# Fitting an antibody to a helix-turn-helix protein

An arginine near the end of a helix is the landmark of this site on a helix-turn-helix domain-containing protein from Pseudomonadota. The binder is an antibody Fv, with its heavy chain (HC) and light chain (LC) each numbered sequentially. Residues without a chain label belong to the target. All structures and binding effects here are inferred by computation, not observed.

Target: MIPDPTPETISTERKQAGHTQSQASAAVGVTARAWQQYESGDRSMPDAAWWLYLLRVGRITLADLPAIPERQRAAVRGR

Starting antibody: VH: EVQLVESGGGLVKPGGSLKLSCAASGFTFSNHAMSWVRQSPEKRLEWVATIGLFGDMKYYPDSVKGRFTISRDNAKNTLYLQMSSLRSDDTAIYYCTRLSQPPYPMDYWGQGTILTVSS VL: DIVVTQSPKFMSTSAGDRVSITCKARQDIGLYINWYQQKPGQSPKLLIYRASTRHTGVPDRFTGSGSGTDFTLTISSVQSEDVADYFCQQSSLSSSTFGAGTKLELK

Structure prediction before any mutation:
């Protein structure tokens, strides 16, 4: 189950990993300023950055990521 | 069953180098952060290195920073500890440990391999 | 580094007694303490994580409690197989600190 990237949850996961905001932002290729805004709530964290962070800190595994829906996969192939 | 088997310990003179290995089995190795923890002759436990799932995040206490390098080969299910500039106070049993999800308890430990640093 | 101070260093007790081991952190660490048991001649084993959650297979007589800075491991009725060293640990991904340990013996 992937936790929602609320400001509180983002901060809690970072602190549990023992990361500064600079270390956390570097782990997912965003600026420290963007990370600060995710934790303040001034900017919503993109799902891709959140999932990458959770993978890197060991909160989730690749098996936890959502599968591509079959209808979507078929549409991509049939174009 | 989860198994962690350390190897590579031995007797080394001060200033020397040694590489430890830990063979992992019974679980998906790439899903876990891994650590090395040492236990002194006085039975004190000291964390000495942690490596993230992908091998690119590495952490060390000041006591070993610059002298020890943790690494992993996820294709071979193997964890490594390269040690250099060894000192007598590095003498210990070295344990390979698997980290679970936050708060990162070490839920499995190997049997350990002994490093002795002596003249 | 978050120093954790464990007490007592040594404990001698009788089978069936209730015993407690304490671990104090220098700063608020929430619930992020783990406890390990190391029987003679063996590697450490996880007992309790996140202050109070028993690891799989750990008997009910082992109870973890506390939050913030003060944490306790309690054995409600000591058995002969509980003779061991016990360690608390404050941990994160980027660092970890262990208590100095408590040796439990039976009289």

HC CDR2 meets the arginine, Arg56. LC CDR3 follows Ala17 and Gly18, where another helix gives way to a loop, and HC CDR3 reaches between Gln16 and Arg59. Each design makes two replacements in the template, the best sequence so far.

## The helix end at Gln16 and Ala17

The first design changes LC serine 91 to glycine and LC serine 92 to aspartate, both in CDR3. In this variant, the predicted interaction with the target is greatly weakened. LC Ser91 grazes Gln16 in the template and LC Ser92 rests against Ala17, but the variant has no reliable placement. Carbonyls at a helix end may repel the aspartate, and glycine may loosen the loop.

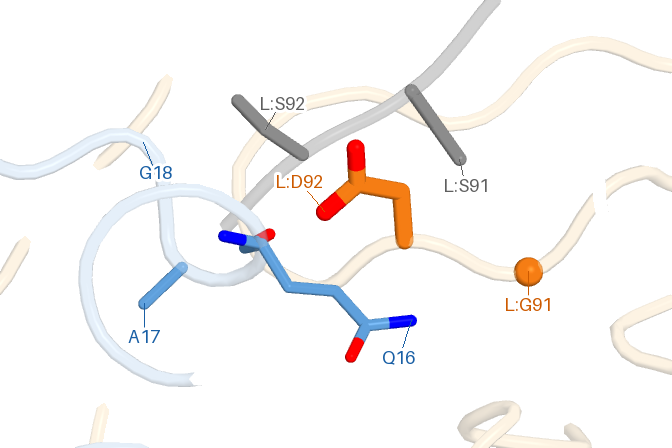
LC serine 91 to glycine and serine 92 to aspartate near Gln16, Ala17 and Gly18, with old side chains gray, new ones orange and target residues blue. Here and below, any dashes link polar atoms that lie close in one sampled model; the text follows the consensus of the predictions, so the two can differ.

The sequence containing LC tyrosine 32 to isoleucine, in CDR1, and LC serine 94 to tyrosine is predicted to bind far more loosely. LC Tyr32 covers Gln16, while LC Ser94 hydrogen-bonds to the backbone of Ala17 and Gly18. With no trustworthy model of the variant, we can only suspect that one replacement removes a useful flat surface and the other crowds a snug polar site.

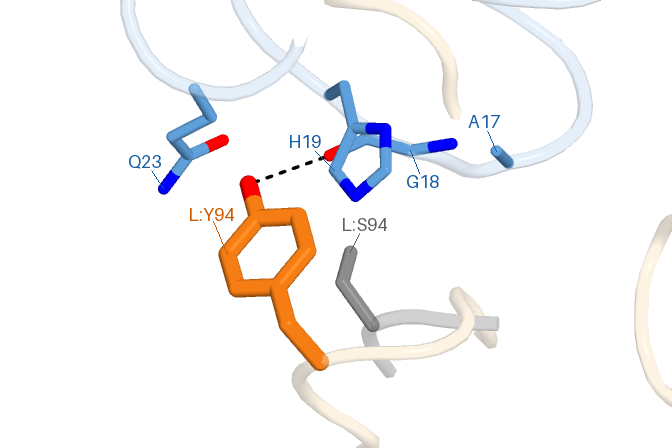
LC serine 94 to tyrosine, with Ala17, Gly18, His19 and Gln23.

Next come HC proline 103 to tyrosine, in CDR3, and LC serine 92 to methionine. The expectation is that this pair weakens binding severely. HC Pro103 only brushes Gln16, and LC Ser92 lies beside Ala17. The variant's position is uncertain, but trading a compact, rigid proline for a large ring could reshape HC CDR3.

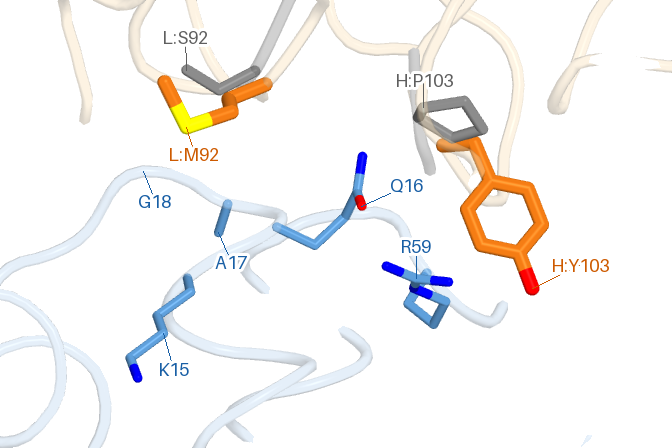
HC proline 103 to tyrosine and LC serine 92 to methionine, around Lys15 through Gly18 and Arg59.

With LC serine 91 to aspartate and LC serine 92 to aspartate, the predicted grip is much looser than before. No dependable arrangement succeeds the serines' contacts with Gln16 and Ala17. Adjacent carboxylates are costly to strip of water, and these neutral partners offer no charge in return. Both designs with LC Asp92 fare badly, though neither tests it alone.

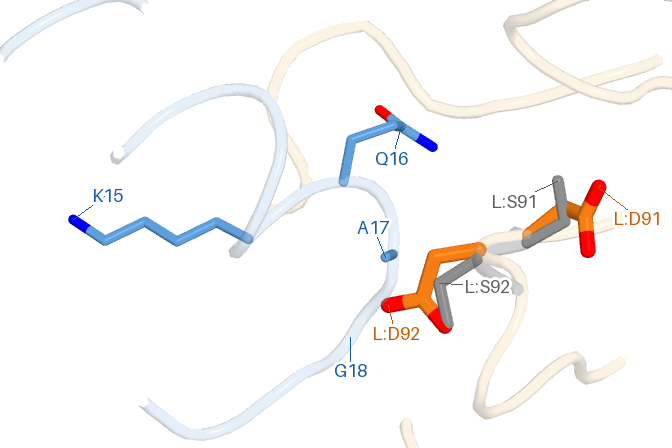
LC serines 91 and 92 to aspartate, laid onto the template's pose by Lys15 through Gly18.

## Across the site, from Arg56 to Gly18

It would seem that HC aspartate 56 to glutamate, with LC leucine 93 to tryptophan, leaves predicted affinity far lower. HC Asp56 forms a salt bridge with Arg56. LC Leu93 touches both Ala17 and Val57, and its backbone bonds to that of Ala17. The variant cannot be placed with confidence: glutamate keeps the charge but may overreach, and tryptophan may be too large for the leucine's niche.

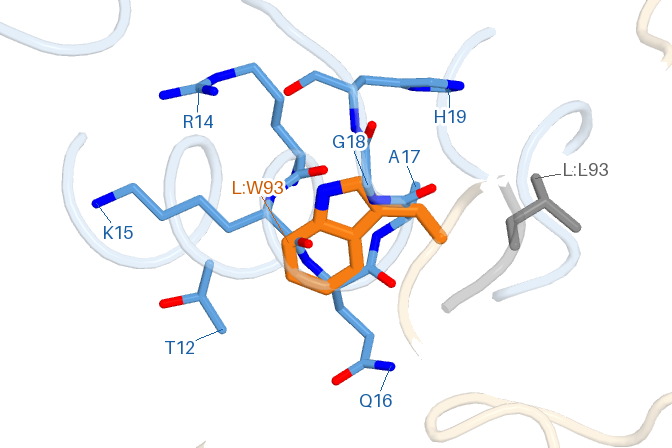
LC leucine 93 to tryptophan, laid onto the template's pose near Thr12 and Arg14 through His19.

For HC proline 102 to lysine and LC serine 91 to glutamate, the computed fit is much worse than the template's. HC Pro102 sits against Gln16 and Arg59, and LC Ser91 skims Gln16. The new contacts are unresolved, but lysine would bring positive charge close to Arg59, a plausible source of repulsion.

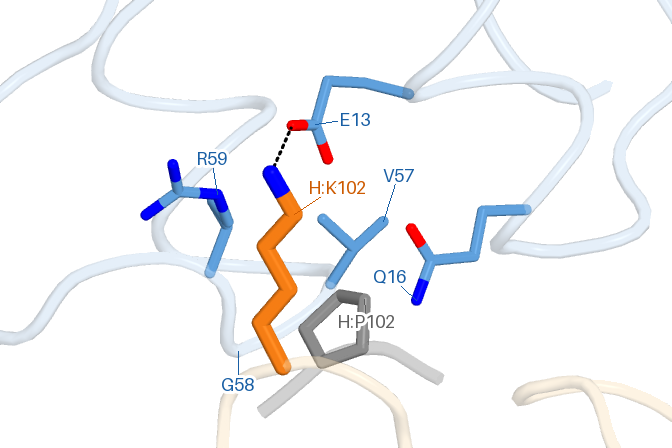
HC proline 102 to lysine, with Glu13, Gln16 and Val57 through Arg59.

In the variant with LC tyrosine 32 to tryptophan and LC serine 92 to methionine, the modelled interaction is strengthened. Where tyrosine only leans on Gln16, the broader tryptophan also hydrogen-bonds to it and reaches Lys15. Methionine trades the serine's Ala17 contact for Gln16 and Gly18. Together they appear to cover the helix end more fully, and this design becomes the template. LC Met92 also appears in the poor design with HC Tyr103, so its companion evidently matters.

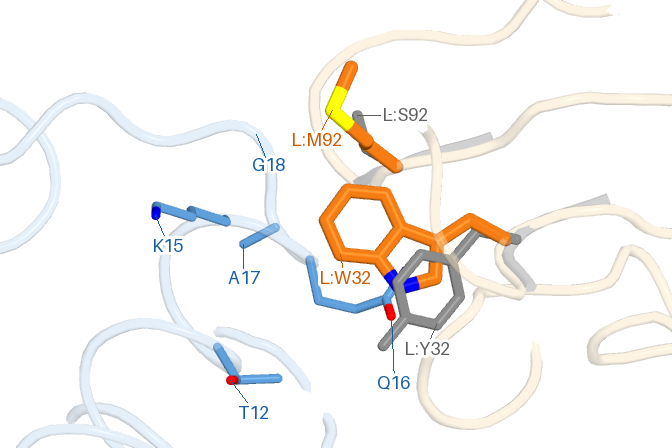
LC tyrosine 32 to tryptophan and serine 92 to methionine, with Thr12 and Lys15 through Gly18.

## His19 and the Arg56 to Arg59 stretch

The sequence carrying HC tyrosine 59 to valine and HC glutamine 101 to arginine is expected to bind much more loosely. The template hydrogen-bonds through HC Tyr59 to His19 and through HC Gln101 to the backbone of Arg59. No clear binding mode emerges for the variant. Valine has no hydroxyl to offer, and the new arginine may be repelled by Arg59.

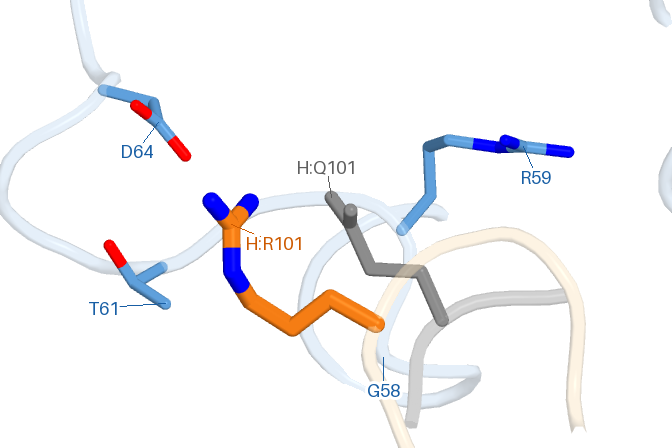
HC glutamine 101 to arginine, laid onto the template's pose by Gly58, Arg59, Thr61 and Asp64.

The forecast for HC leucine 53 to arginine, with LC methionine 92 to leucine, is that binding weakens sharply. HC Leu53 lies over Gly58 and LC Met92 over Gln16 and Gly18; where their successors sit is unclear. Arginine adds charge near a stretch that already holds two arginines, and branched leucine may follow the surface less well than flexible methionine.

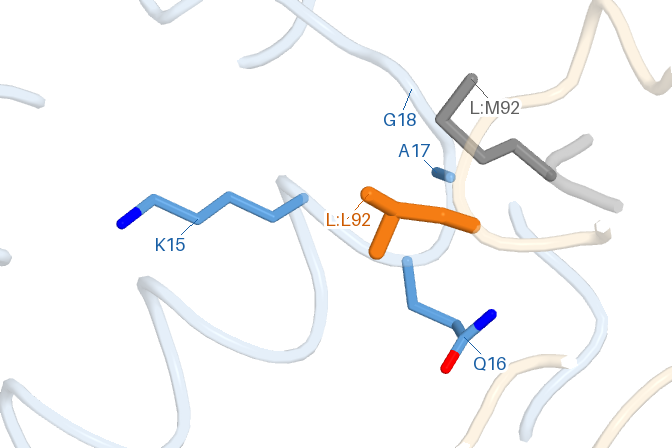
LC methionine 92 to leucine, laid onto the template's pose beside Lys15 through Gly18.

After HC tyrosine 59 to glutamine and HC proline 103 to aspartate, the modelled grip is far looser. The template's bond to His19 and light touch on Gln16 give way to an uncertain placement. Glutamine can hydrogen-bond but may fall short of His19, while aspartate gives up proline's restraint on the loop.

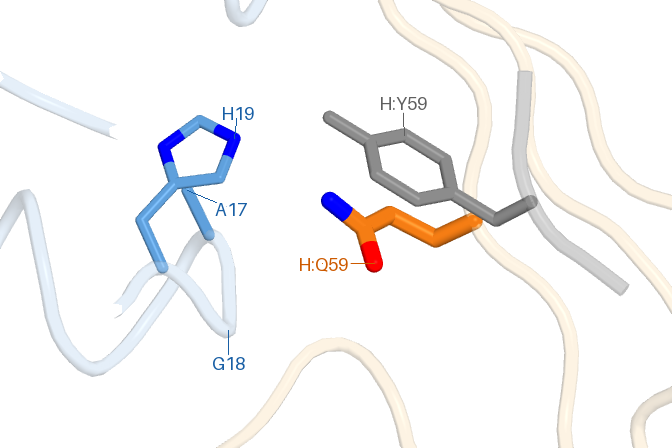
HC tyrosine 59 to glutamine, with Ala17, Gly18 and His19.

HC phenylalanine 54 to leucine, paired with LC methionine 92 to glycine, appears to leave predicted affinity much lower. HC Phe54 lies against Arg56, and aromatic faces suit arginine well. Leucine lacks that face, and glycine has no side chain to spread over Gln16 and Gly18. Either loss could matter, but the variant's model is too uncertain to say.

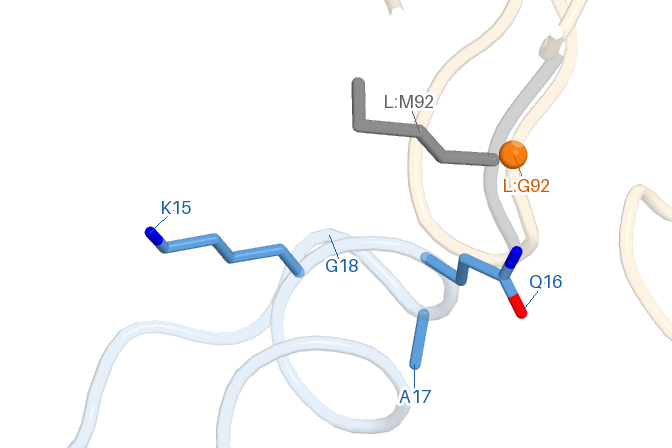
LC methionine 92 to glycine, with Lys15 through Gly18.

## The CDR3 loops and their surroundings

With LC serine 91 to arginine and LC serine 94 to aspartate, the computed fit falls far below the template's. The variant finds no convincing position. Arginine needs much more room than the serine near Gln16. At LC 94, aspartate cannot donate hydrogen bonds as a hydroxyl can, which may spoil the pairing with the backbone of Ala17 and Gly18.

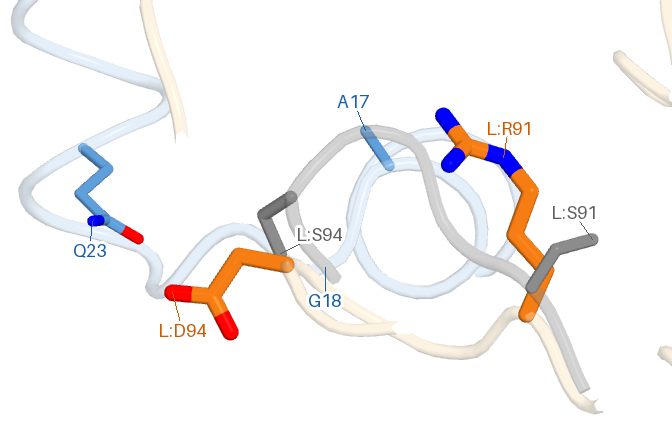
LC serine 91 to arginine and serine 94 to aspartate, laid onto the template's pose with Ala17, Gly18 and Gln23.

In the variant with HC proline 102 to phenylalanine and LC leucine 93 to isoleucine, the predicted interaction is drastically weakened. Its contacts cannot be read reliably. Phenylalanine may overfill the proline's place between Gln16 and Arg59. Isoleucine branches closer to the backbone than leucine, which could disturb the fit against Ala17 and Val57.

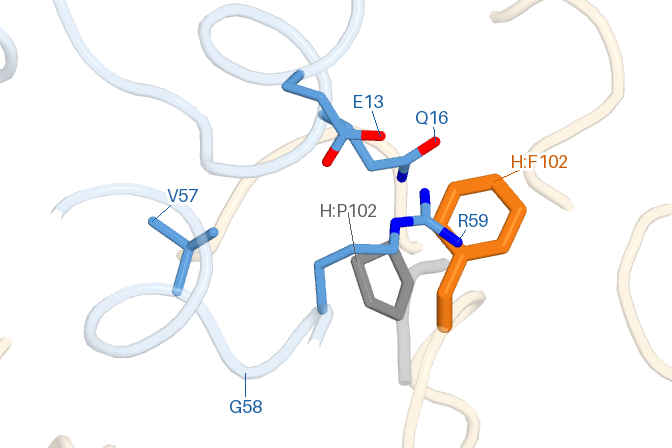
HC proline 102 to phenylalanine, laid onto the template's pose among Glu13, Gln16 and Val57 through Arg59.

The sequence containing HC leucine 53 to proline and HC proline 102 to serine is predicted to bind more tightly. HC Pro53 keeps the Gly58 contact, whereas HC Ser102 leaves Gln16 and merely grazes Arg59. The gains lie next door: HC Phe54 now reaches Leu55, and HC Pro103 settles against Gln16. The pair may help by letting both loops reseat, and it is carried forward in the template.

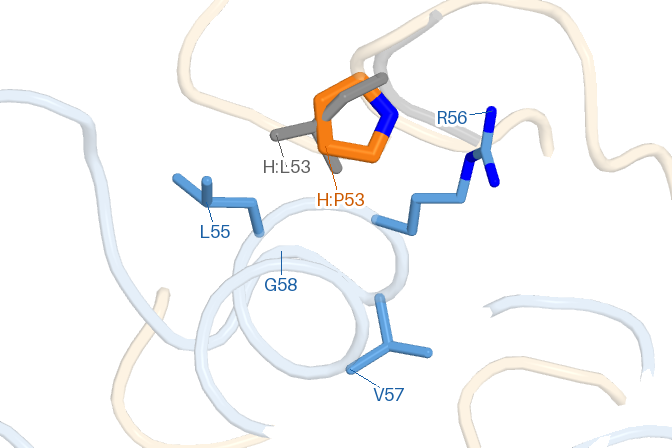
HC leucine 53 to proline, with Leu55 through Gly58.

## The rim and core of the interface

The prediction for HC asparagine 31 to glycine, in CDR1, with HC tyrosine 59 to glutamine is that binding weakens greatly. Glycine retains only faint contact with Thr61 and Gly58, where asparagine rests on Thr61. Glutamine bonds to the Gly18 backbone instead of His19. HC Pro53 gains contact with Val57, and HC Tyr104 with Ala17 and Val57, but LC Trp32 loses Lys15 and LC Met92 loses Gln16 and Gly18. The antibody seems to shift at the light chain's expense.

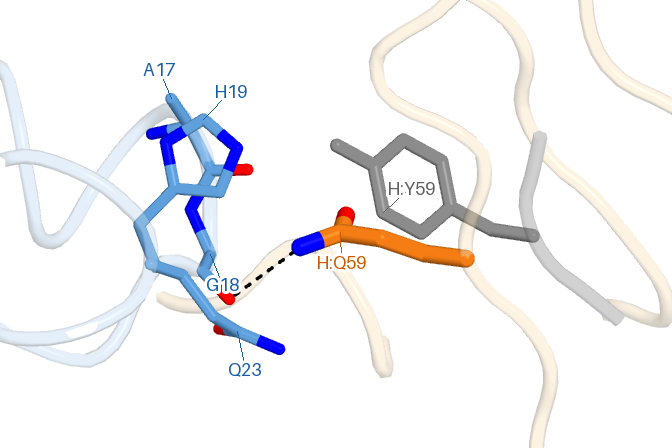
HC tyrosine 59 to glutamine, with Ala17 through His19 and Gln23.

With HC glycine 52 to lysine and HC tyrosine 104 to histidine, the expected grip is much looser than before. HC Gly52 just brushes Arg56, while HC Tyr104 spans Gln16 and Arg59 and hydrogen-bonds to the Val57 backbone. The variant has no credible placement. Lysine may crowd and repel Arg56, and histidine is probably too short to reproduce the tyrosine's bond.

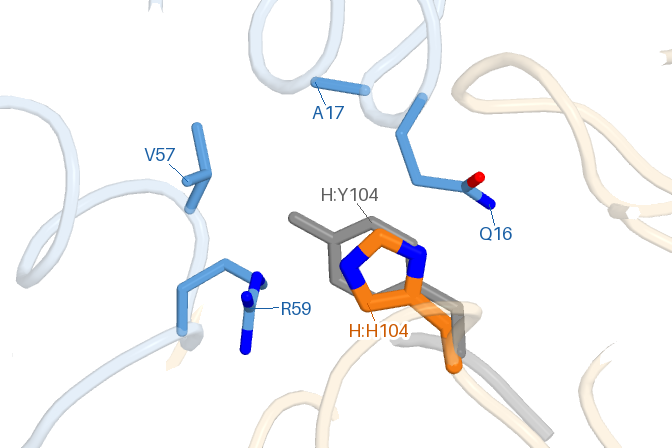
HC tyrosine 104 to histidine, laid onto the template's pose with Gln16, Ala17, Val57 and Arg59.

Restoring two starting residues, LC tryptophan 32 to tyrosine and LC methionine 92 to serine, would seem to leave predicted affinity far lower. Tyrosine still touches and hydrogen-bonds to Gln16 but misses Lys15. Serine only skims Gln16, Ala17 and Gly18. Since a hydrogen bond survives, the larger pair's advantage probably lies in the surface it covers, though the two contributions remain unseparated.

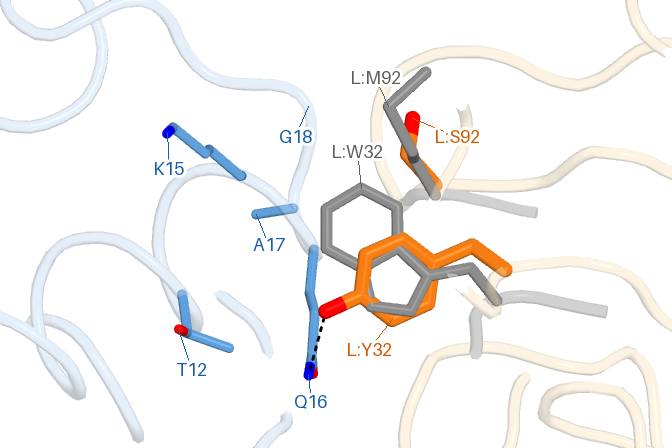
LC tryptophan 32 to tyrosine and methionine 92 to serine, with Thr12 and Lys15 through Gly18.

For HC glycine 52 to alanine and LC serine 91 to asparagine, the computed fit is better than the template's. Alanine, like glycine, scarcely meets Arg56. LC Asn91 only grazes Gln16, losing a hydrogen bond that the serine's backbone makes in this template, and LC Trp32 slips off Lys15. The contacts do not explain the gain, although steadier loops are one possibility. Both replacements are kept.

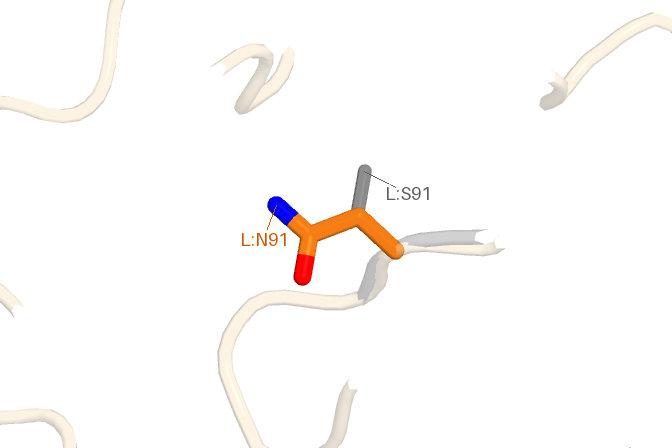
LC serine 91 to asparagine, with no target residue close enough to be drawn.

## What the target asks of a binder

That last design is the best overall, with a confidently modelled interface and predicted binding far better than at the start. It carries HC Ala52, Pro53 and Ser102, and LC Trp32, Asn91 and Met92.

Final antibody: VH: EVQLVESGGGLVKPGGSLKLSCAASGFTFSNHAMSWVRQSPEKRLEWVATIAPFGDMKYYPDSVKGRFTISRDNAKNTLYLQMSSLRSDDTAIYYCTRLSQSPYPMDYWGQGTILTVSS VL: DIVVTQSPKFMSTSAGDRVSITCKARQDIGLWINWYQQKPGQSPKLLIYRASTRHTGVPDRFTGSGSGTDFTLTISSVQSEDVADYFCQQNMLSSSTFGAGTKLELK

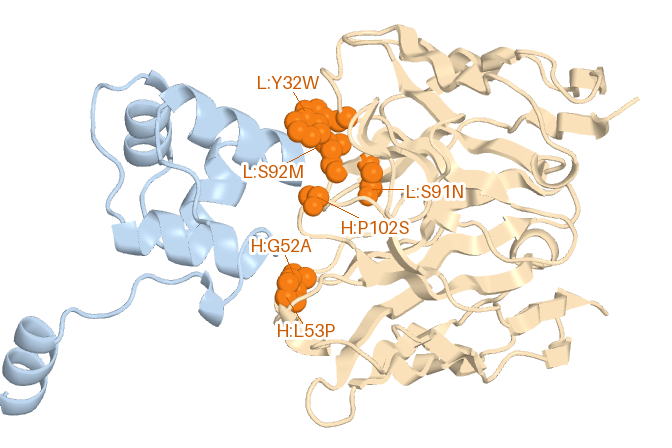
The final complex, with the target pale blue, the antibody pale orange and side chains that differ from the start as orange spheres.

Because replacements come in pairs, preferences at single positions are inferences. At the Gln16 helix end, the predictions favor a broad aromatic at LC 32 together with flexible methionine at LC 92. LC Leu93 supplies nonpolar contact with Ala17 and Val57, and small, polar LC Ser94 bonds to the Ala17 and Gly18 backbone.

Around Arg56, the favored arrangement combines the charge of HC Asp56 with nonpolar cover from HC Phe54 and Met57, next to compact residues at HC 52 and 53. Tyrosines suit HC 59 and 104, where they reach His19 and the Val57 backbone. HC Gln101 and Pro103 lie along Arg59, and HC Asn31 meets Thr61.

The predictions disfavor designs that put charge into LC CDR3, add lysine or arginine near Arg56 and Arg59, place large rings at HC 102 or 103 or at LC 93 or 94, or shorten the two heavy-chain tyrosines.